The target was a glyoxalase/fosfomycin resistance/dioxygenase domain-containing protein from Nitrobacteraceae.

Target sequence: MQVNPYLSFDGNCDAALKFYQKVLGAKIELTFPYGEGNAEMQTPPGWQNKIMHAKITIDGEIIMASDAPPGHFQKPQGFSVALQVEDPADAERRFKALSEGGTVTLPFGKTFFSKGFGMCVDQFGIPWMVNCPQEM

Starting minibinder, 93 residues: SRLQKIKEKVEELERQAKEATKNGDKEKLEEIKQALIQLLQKNFPSDFHPAQQNIDEFVEQRYPPGSDEYVEQKVSLLIAFGKKVVEVAEENQ

Computed backbone of the complex, before any changes:
């Protein structure tokens, strides 16, 4: 049994995945746009390059994603994707990059049990936690 | 190789789909659709199941499920998906 997040976007999935490639080192394993294999006249305007299905890996962990079909997008909420980063300088750098253009919901900083912890919603609406755990 | 057999099957189903579309043979297109679904869910289930859900929702918004356009567009997307997943799998060998 595997548990994999499936992230839903409102037309900007391709830009989001390239952003995660740049700031998280994500490997884009598969992208499949709505316009693939269709004649342009069969795909509604603006949907040729929207993502019907994609798969990425971040340090071997699979995340899947798509642009929601018309009328099916719901704002992501009630969860966070949590990153565990071993190096505190690296964790802070990645947190700052993820939060760029988005909203910091908890500033990155040391806690009683963390060398650095922060929370943000990125520019694409995905909520993140970045943690550098304290060695015990 | 198993990937080569899947690739050849997708290509054969594509040739049959082009012929069935040219001839207006909806019954054959429906058979081809089911063959593509069975092939893809057997060989690429983790990627195919969510993609199929999005294909269905996308096509149903535009065309009624009983229409010629619905079957044609769904078959086209299933072929394109099959080609893509085989290509990616070959690159990872």
């Amino acid at each position: 049994m595997q548990v994999n997040p499936y992230l839903s976007f409102d037309g900007n999935c391709d830009a989001a995945l390239k952003f995660y490639q740049k700031v998280l080192g994500a490997k884009i394993e598969l992208t499949f746009p709505y316009g693939e294999g269709n004649a342009e006249m069969q795909t509604p305007p603006g949907w040729q390059n929207k993502i019907m299905h994609a798969k990425i890996t971040i340090d071997g962990e699979i995340i899947m994603a798509s642009d929601a079909p018309p009328g099916h997008f719901q704002k992501p909420q009630g969860f966070s994707v949590a990153l565990q980063v071993e190096d505190p300088a690296d964790a802070e750098r990645r947190f700052k990059a993820l939060s760029e253009g988005g909203t910091v919901t908890l500033p990155f900083g040391k806690t009683f049990f963390s060398k650095g912890f922060g929370m943000c919603v990125d520019q694409f609406g995905i909520p993140w936690m970045v943690n550098c755990p304290q060695e015990m | 190789s198993r990937l080569q057999k899947i690739k050849e099957k997708v290509e054969e189903l594509e040739r049959q789909a082009k012929e069935a579309t040219k001839n207006g043979d909806k019954e054959k297109l429906e058979e081809i659709k089911q063959a593509l679904i069975q092939l893809l869910q057997k060989n690429f289930p983790s990627d195919f199941h969510p993609a199929q859900q999005n294909i269905d929702e996308f096509v149903e918004q535009r065309y009624p499920p009983g229409s010629d356009e619905y079957v044609e567009q769904k078959v086209s997307l299933l072929i394109a998906f099959g080609k893509k997943v085989v290509e990616v799998a070959e690159e990872n060998q």

All structures and outcomes here were predicted by a model, and none was measured in an experiment.

The first variant combined Arg62→Leu in the binder's third helix with Tyr63→Phe in the following loop, and predicted affinity was about the same. Leucine kept arginine's contact with target Pro44 but gave up its hydrogen bond to the backbone of Gln42. Phe63 only grazed target Gln42, while the tyrosine had made no steady contact. The starting design remained the parent, the design on which the next variant was built.

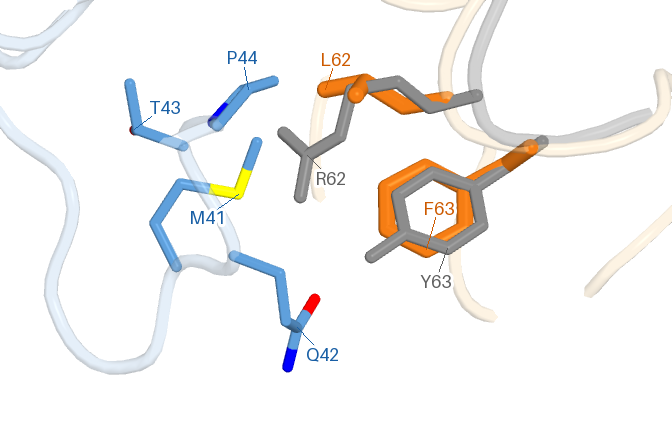
Arg62→Leu and Tyr63→Phe near target Gln42 and Pro44, with old side chains in gray, new ones in orange and target residues in blue. The close-ups each come from a single predicted structure, whose polar contacts are dashed; some don't hold up in repeat predictions, and the text doesn't count them.

Glu87→Lys, in the fourth helix, made no real difference to the calculation. Neither side chain was in steady contact with the target, which probably explains why the charge could be reversed so freely. The substitution was not kept.

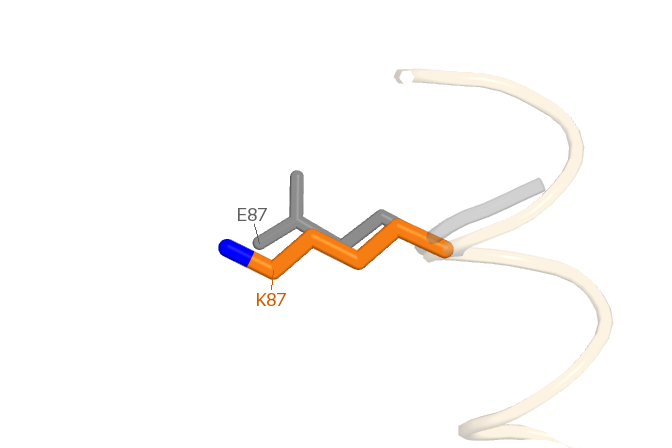
Glu87→Lys, with no target residue near enough to be drawn.

Lys84→Glu, a turn earlier on that helix, lowered predicted affinity. Both side chains rested against target Leu30 and Phe32, but glutamate brought a negative charge close to target Glu36. Repulsion between the acids was a likely cause, and the parent stayed as it was.

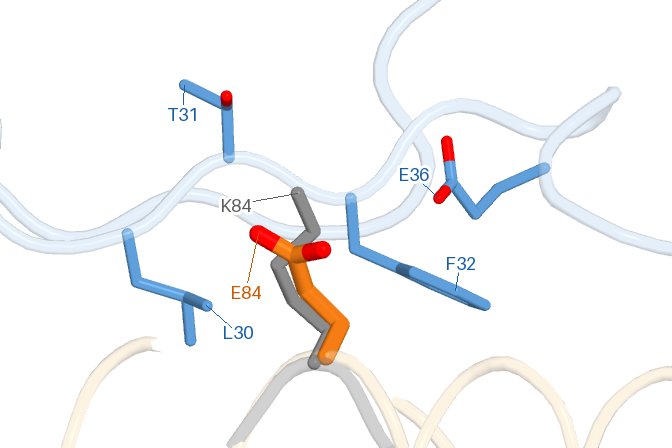
Lys84→Glu beside target Leu30, Phe32 and Glu36.

Ile55→Leu in the third helix, together with Lys84→Arg, made the binder more likely to bind, by the model. Leu55 lay against target Met52, as isoleucine had. Arg84 kept the contacts with target Leu30 and Phe32 and added a hydrogen bond to the backbone of Thr31. Elsewhere, binder Asn54 met target Tyr34, and binder Glu57 formed a hydrogen bond with target His72. This variant alone could not show which substitution mattered, and both passed into the new parent.

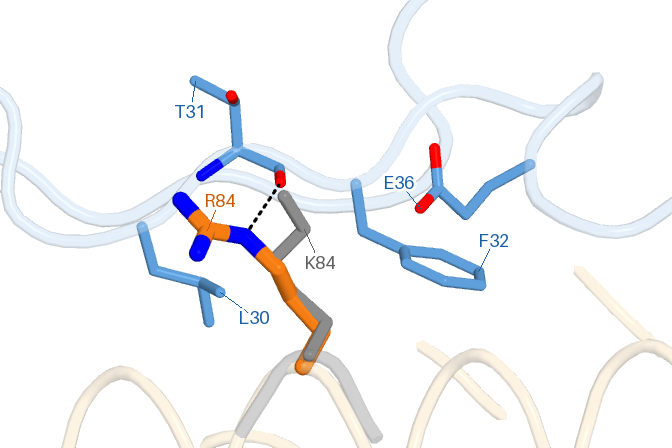
Lys84→Arg with target Leu30, Thr31, Phe32 and Glu36.

Asn54→Val, in the third helix, was disfavored by the calculation. Asparagine had made hydrogen bonds to target Ser66 and the backbone of Met52. Valine touched target Tyr34, Met52 and Pro69, but its hydrocarbon side chain could replace neither bond. New hydrogen bonds from binder Gln61 and Gln73 did not make up the difference, suggesting that this site valued a well-placed polar group.

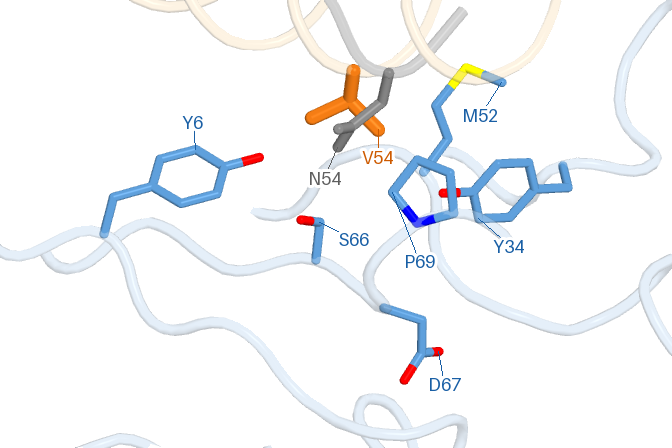
Asn54→Val among target Tyr34, Met52, Ser66 and Pro69.

With Phe81→Ile in the fourth helix, predicted affinity was far lower. Isoleucine still touched target Phe32, although binder Leu77 lost its contact with target Met52. A smaller, branched side chain may have supported this hydrophobic patch less well than a flat ring, but the contacts did not fully explain so large a drop.

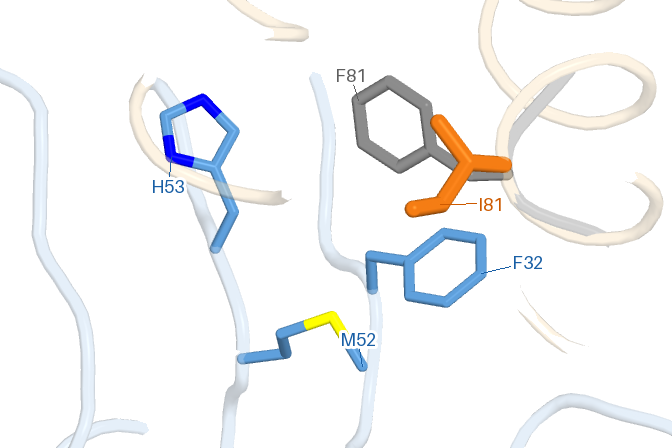
Phe81→Ile near target Phe32, Met52 and His53.

Pairing Gln61→Asn in the third helix with Phe81→Trp left the design less likely to bind, by the model. The shorter Asn61 still touched target Pro70 but lost the hydrogen bond to its backbone. Tryptophan reached beyond target Phe32 to Leu30, Met52 and His53, while binder Leu77 came away from Met52. The ring's wider reach did not yield a better design, though either substitution could have been responsible.

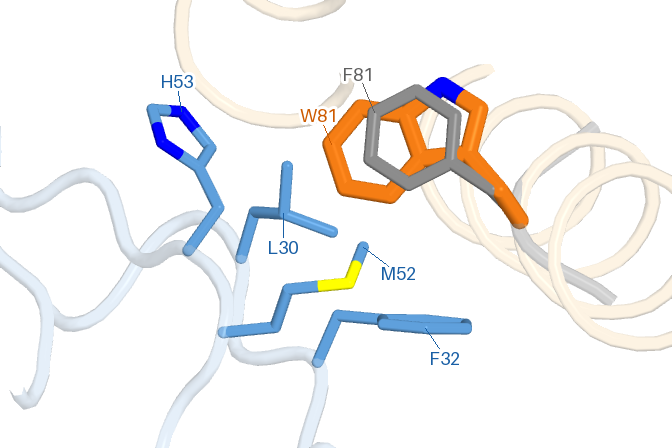
Phe81→Trp with target Leu30, Phe32, Met52 and His53.

Asp47→Leu in the third helix, combined with Arg84→Gln, was strongly disfavored by the calculation. The model could not place this binder on the target with confidence, so there were no new contacts to interpret. In the parent, Asp47 had formed a salt bridge with target Lys55 and a hydrogen bond with His53, neither of which a leucine side chain can make. Losing those, Arg84's bond to target Thr31, or both may have undone the fit.

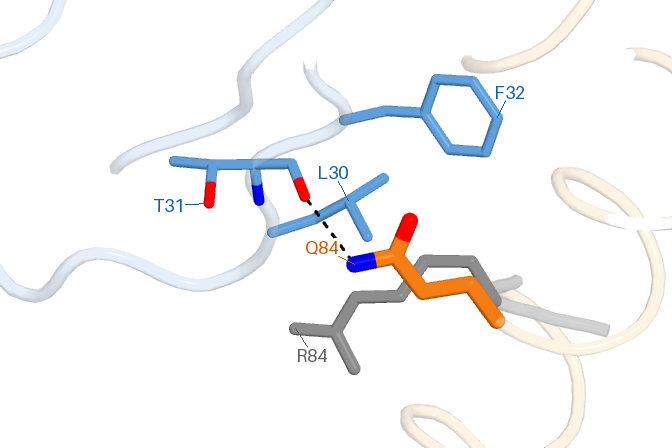
Arg84→Gln shown with target Leu30, Thr31 and Phe32.

Ala80→Tyr, in the fourth helix, gave a lower predicted affinity. Tyrosine kept alanine's contacts with target Phe32 and Glu36 and extended to Gly37, while binder Asn54 lost touch with target Tyr34. The helix may have sat too close to the target here to hold a large ring comfortably.

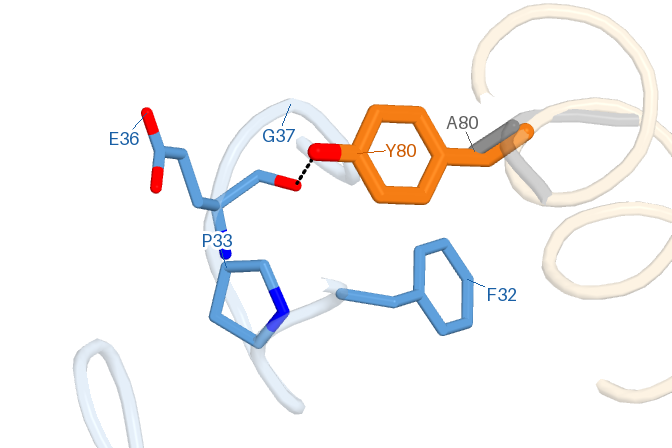
Ala80→Tyr beside target Phe32, Glu36 and Gly37.

The variant carrying Phe58→Ala, in the third helix, was less likely to bind, by the model. The phenyl ring had nestled among target Tyr34, Pro44, Trp47 and Pro70, whereas alanine reached only Tyr34. Aromatic and proline rings offer broad nonpolar faces, and leaving them uncovered probably accounted for the loss.

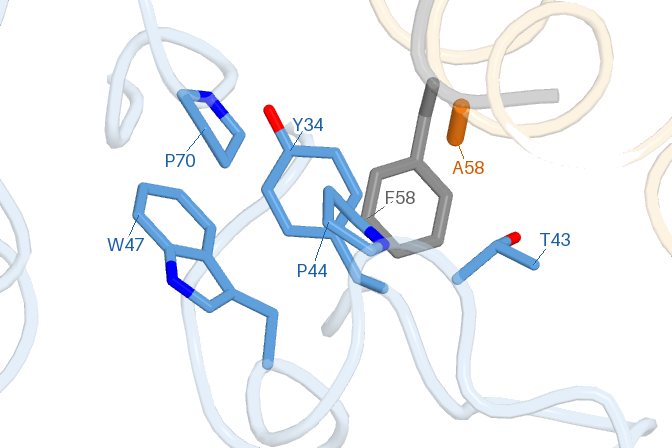
Phe58→Ala among target Tyr34, Pro44, Trp47 and Pro70.

Arg84→Pro sent predicted affinity sharply lower. Proline only brushed target Leu30, with neither the Phe32 contact nor the hydrogen bond to Thr31. Binder Asp47 and Pro50 also lost contacts. Because proline lacks the backbone hydrogen that a helix uses for bonding, it may have distorted the fourth helix as well.

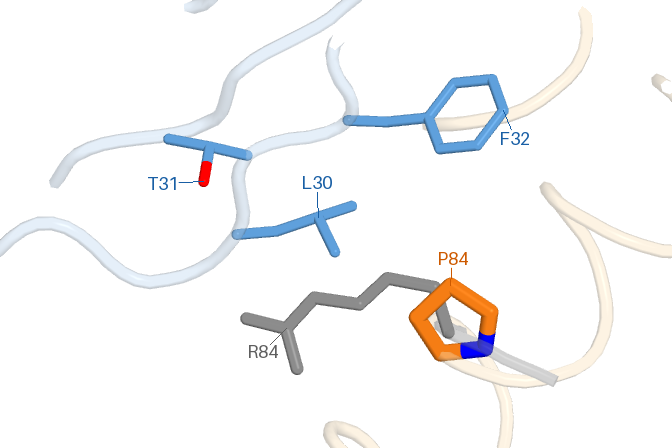
Arg84→Pro near target Leu30, Thr31 and Phe32.

Arg62→Met was neither favored nor disfavored by the calculation. Like leucine before it, methionine lay against target Pro44 without a hydrogen bond to the backbone of Gln42. That bond therefore seemed dispensable, although the parent retained its arginine.

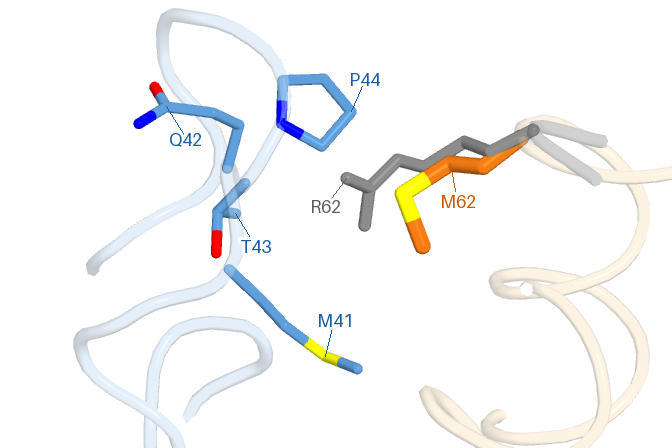
Arg62→Met beside target Gln42 and Pro44.

Phe58→Asn made the design much less likely to bind, by the model. Asparagine formed a hydrogen bond to the backbone of target Tyr34 and touched Met52, but it no longer reached Pro44, Trp47 or Pro70. Binder Glu57 and Gln61 also lost their hydrogen bonds to the target. A small polar group appeared to be a poor exchange for a ring in these nonpolar surroundings.

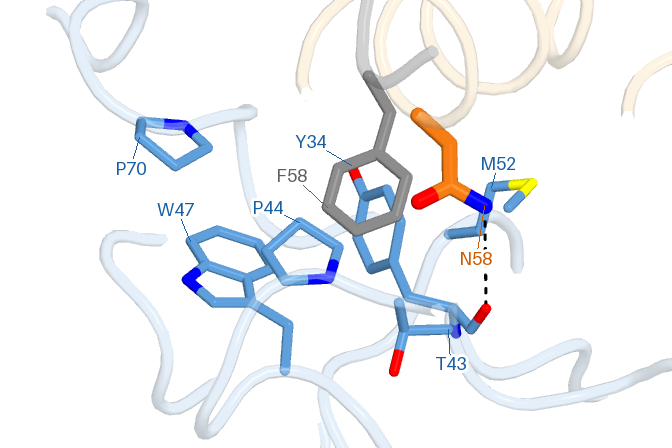
Phe58→Asn with target Tyr34, Pro44, Trp47, Met52 and Pro70.

For Phe58→Tyr, predicted affinity was lower than the parent's. The ring stayed against target Tyr34 and Pro44 but lost Trp47 and Pro70. Tyrosine differs from phenylalanine by only a hydroxyl, which may have been enough to shift the ring in this parent.

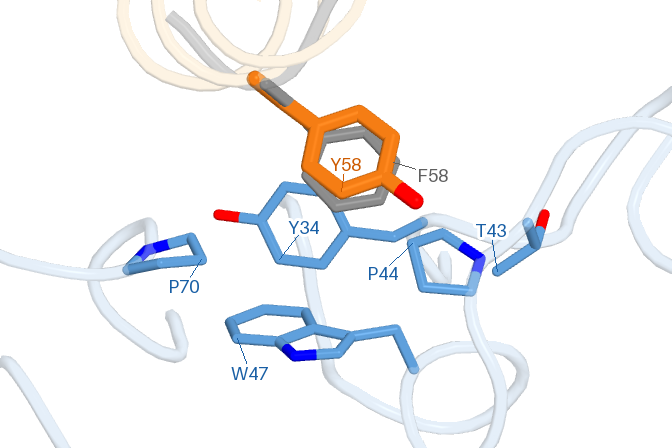
Phe58→Tyr among target Tyr34, Pro44, Trp47 and Pro70.

Arg84→Lys left predicted affinity essentially level. Lysine kept the contacts with target Leu30 and Phe32 and exchanged the Thr31 hydrogen bond for a salt bridge with Glu36, so either long, positive side chain seemed to serve. This variant differed from the starting design only by Ile55→Leu, which pointed to Leu55 as the main source of the earlier gain, though its unchanged contact with target Met52 did not show why. The parent kept Arg84.

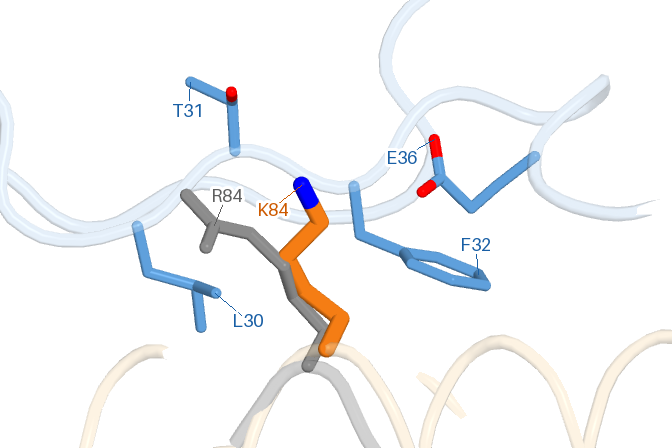
Arg84→Lys beside target Leu30, Thr31, Phe32 and Glu36.

Ser76→Asp and Phe81→Tyr, both in the fourth helix, were together disfavored by the calculation. Serine's hydrogen bond to the backbone of target Gly37 gave way to aspartate contacts with Asn38 and Ala39. Tyr81 still met target Phe32, but binder Leu77 lost target Met52, as it had in the other variants that replaced Phe81. That pattern hinted at disturbed packing, although the effects of the two substitutions could not be separated.

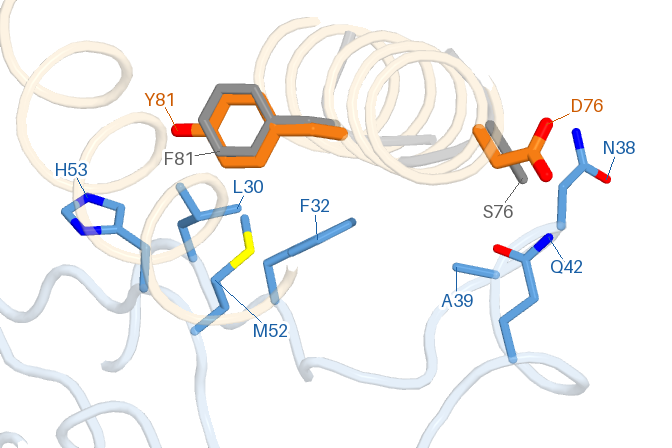
Ser76→Asp and Phe81→Tyr with target Phe32, Asn38, Ala39 and Met52.

With Ala51→Leu in the third helix, predicted affinity was higher. Alanine had touched only target His53, while leucine also reached Phe32 and Met52. The larger side chain probably filled spare room in the hydrophobic patch already used by binder Leu55 and Phe81. This variant became the parent.

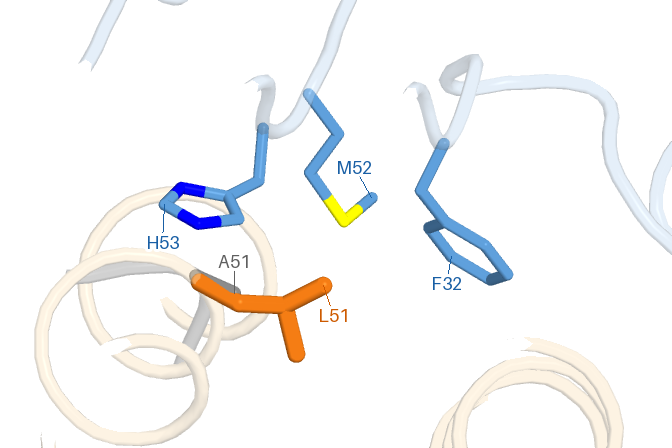
Ala51→Leu near target Phe32, Met52 and His53.

A variant with Asp47→Asn and Asn54→Glu was far less likely to bind, by the model. Asn47 preserved the hydrogen bond to target His53 but, being neutral, lost the salt bridge to Lys55. Glu54 merely touched target Ser66, where asparagine had bonded to Tyr6, Ser66 and the backbone of Met52. Glutamate is longer and its charged side chain cannot donate hydrogen bonds, so it plausibly suited that site poorly. How much each substitution cost remained open.

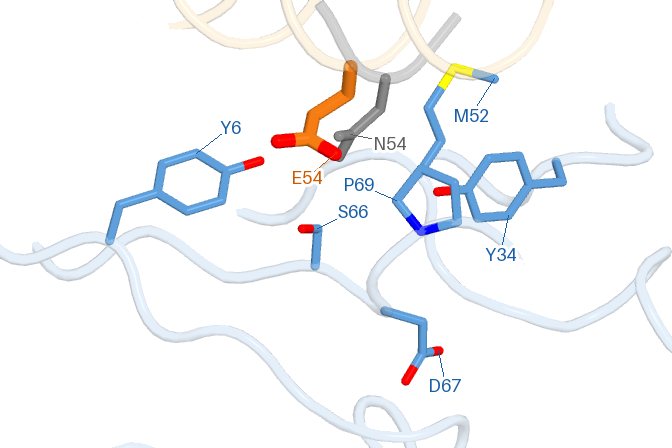
Asn54→Glu among target Tyr6, Met52, Ser66 and Pro69.

Phe58→Tyr with Arg62→Val produced little change in predicted affinity. Tyr58 lost target Pro70 but this time held Trp47 along with Tyr34 and Pro44, and Val62 kept only arginine's contact with Pro44. Binder Tyr63 took up a hydrogen bond to the backbone of target Gln42, and binder Glu69 and Gln73 reached target Met41. Tolerance for tyrosine thus seemed to depend on context, perhaps the smaller neighbor at 62 or the presence of Leu51. Neither substitution was carried forward.

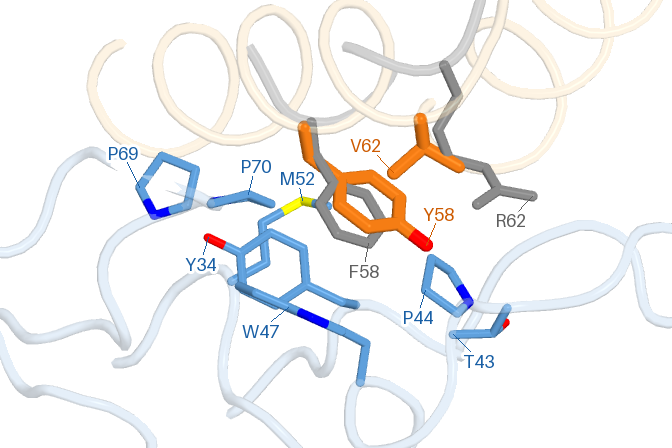
Phe58→Tyr and Arg62→Val with target Tyr34, Pro44, Trp47 and Pro70.

The best design overall carried Ala51→Leu, Ile55→Leu and Lys84→Arg. Its predicted affinity was higher than that of the starting design, and its interface was modelled with confidence.

Final sequence: SRLQKIKEKVEELERQAKEATKNGDKEKLEEIKQALIQLLQKNFPSDFHPLQQNLDEFVEQRYPPGSDEYVEQKVSLLIAFGKRVVEVAEENQ

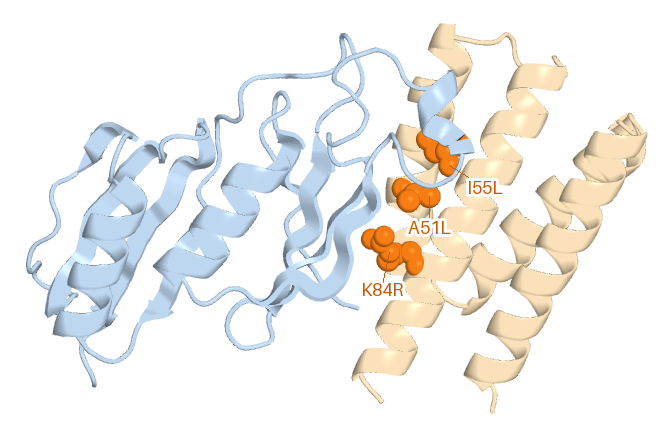
The whole final complex, with the target in pale blue, the binder in pale orange and the side chains that differ from the start as orange spheres.

Taken together, the predictions favored a binder whose third and fourth helices covered target Phe32 and Met52 with closely fitting hydrophobic side chains: leucine at 51 and apparently at 55, phenylalanine at 81 and a small alanine at 80. Binder position 58 called for an aromatic ring against target Tyr34, Pro44, Trp47 and Pro70, with phenylalanine more dependable than tyrosine. Among the polar positions, the calculation preferred asparagine at 54, bonding to target Tyr6, Ser66 and the Met52 backbone, and arginine or lysine at 84, near target Glu36. Binder Asp47, paired with target Lys55, also looked worth keeping, though it was never changed alone.

Binder positions 62, 63 and 87 tolerated the substitutions tried. The predictions argued against glutamate or proline at 84, small side chains at 58, a bulky ring at 80, and replacing Asn54 or Phe81. Added bulk paid off at 51, where there seemed to be nonpolar space to fill, but touching more of the target was not in itself enough to raise predicted affinity.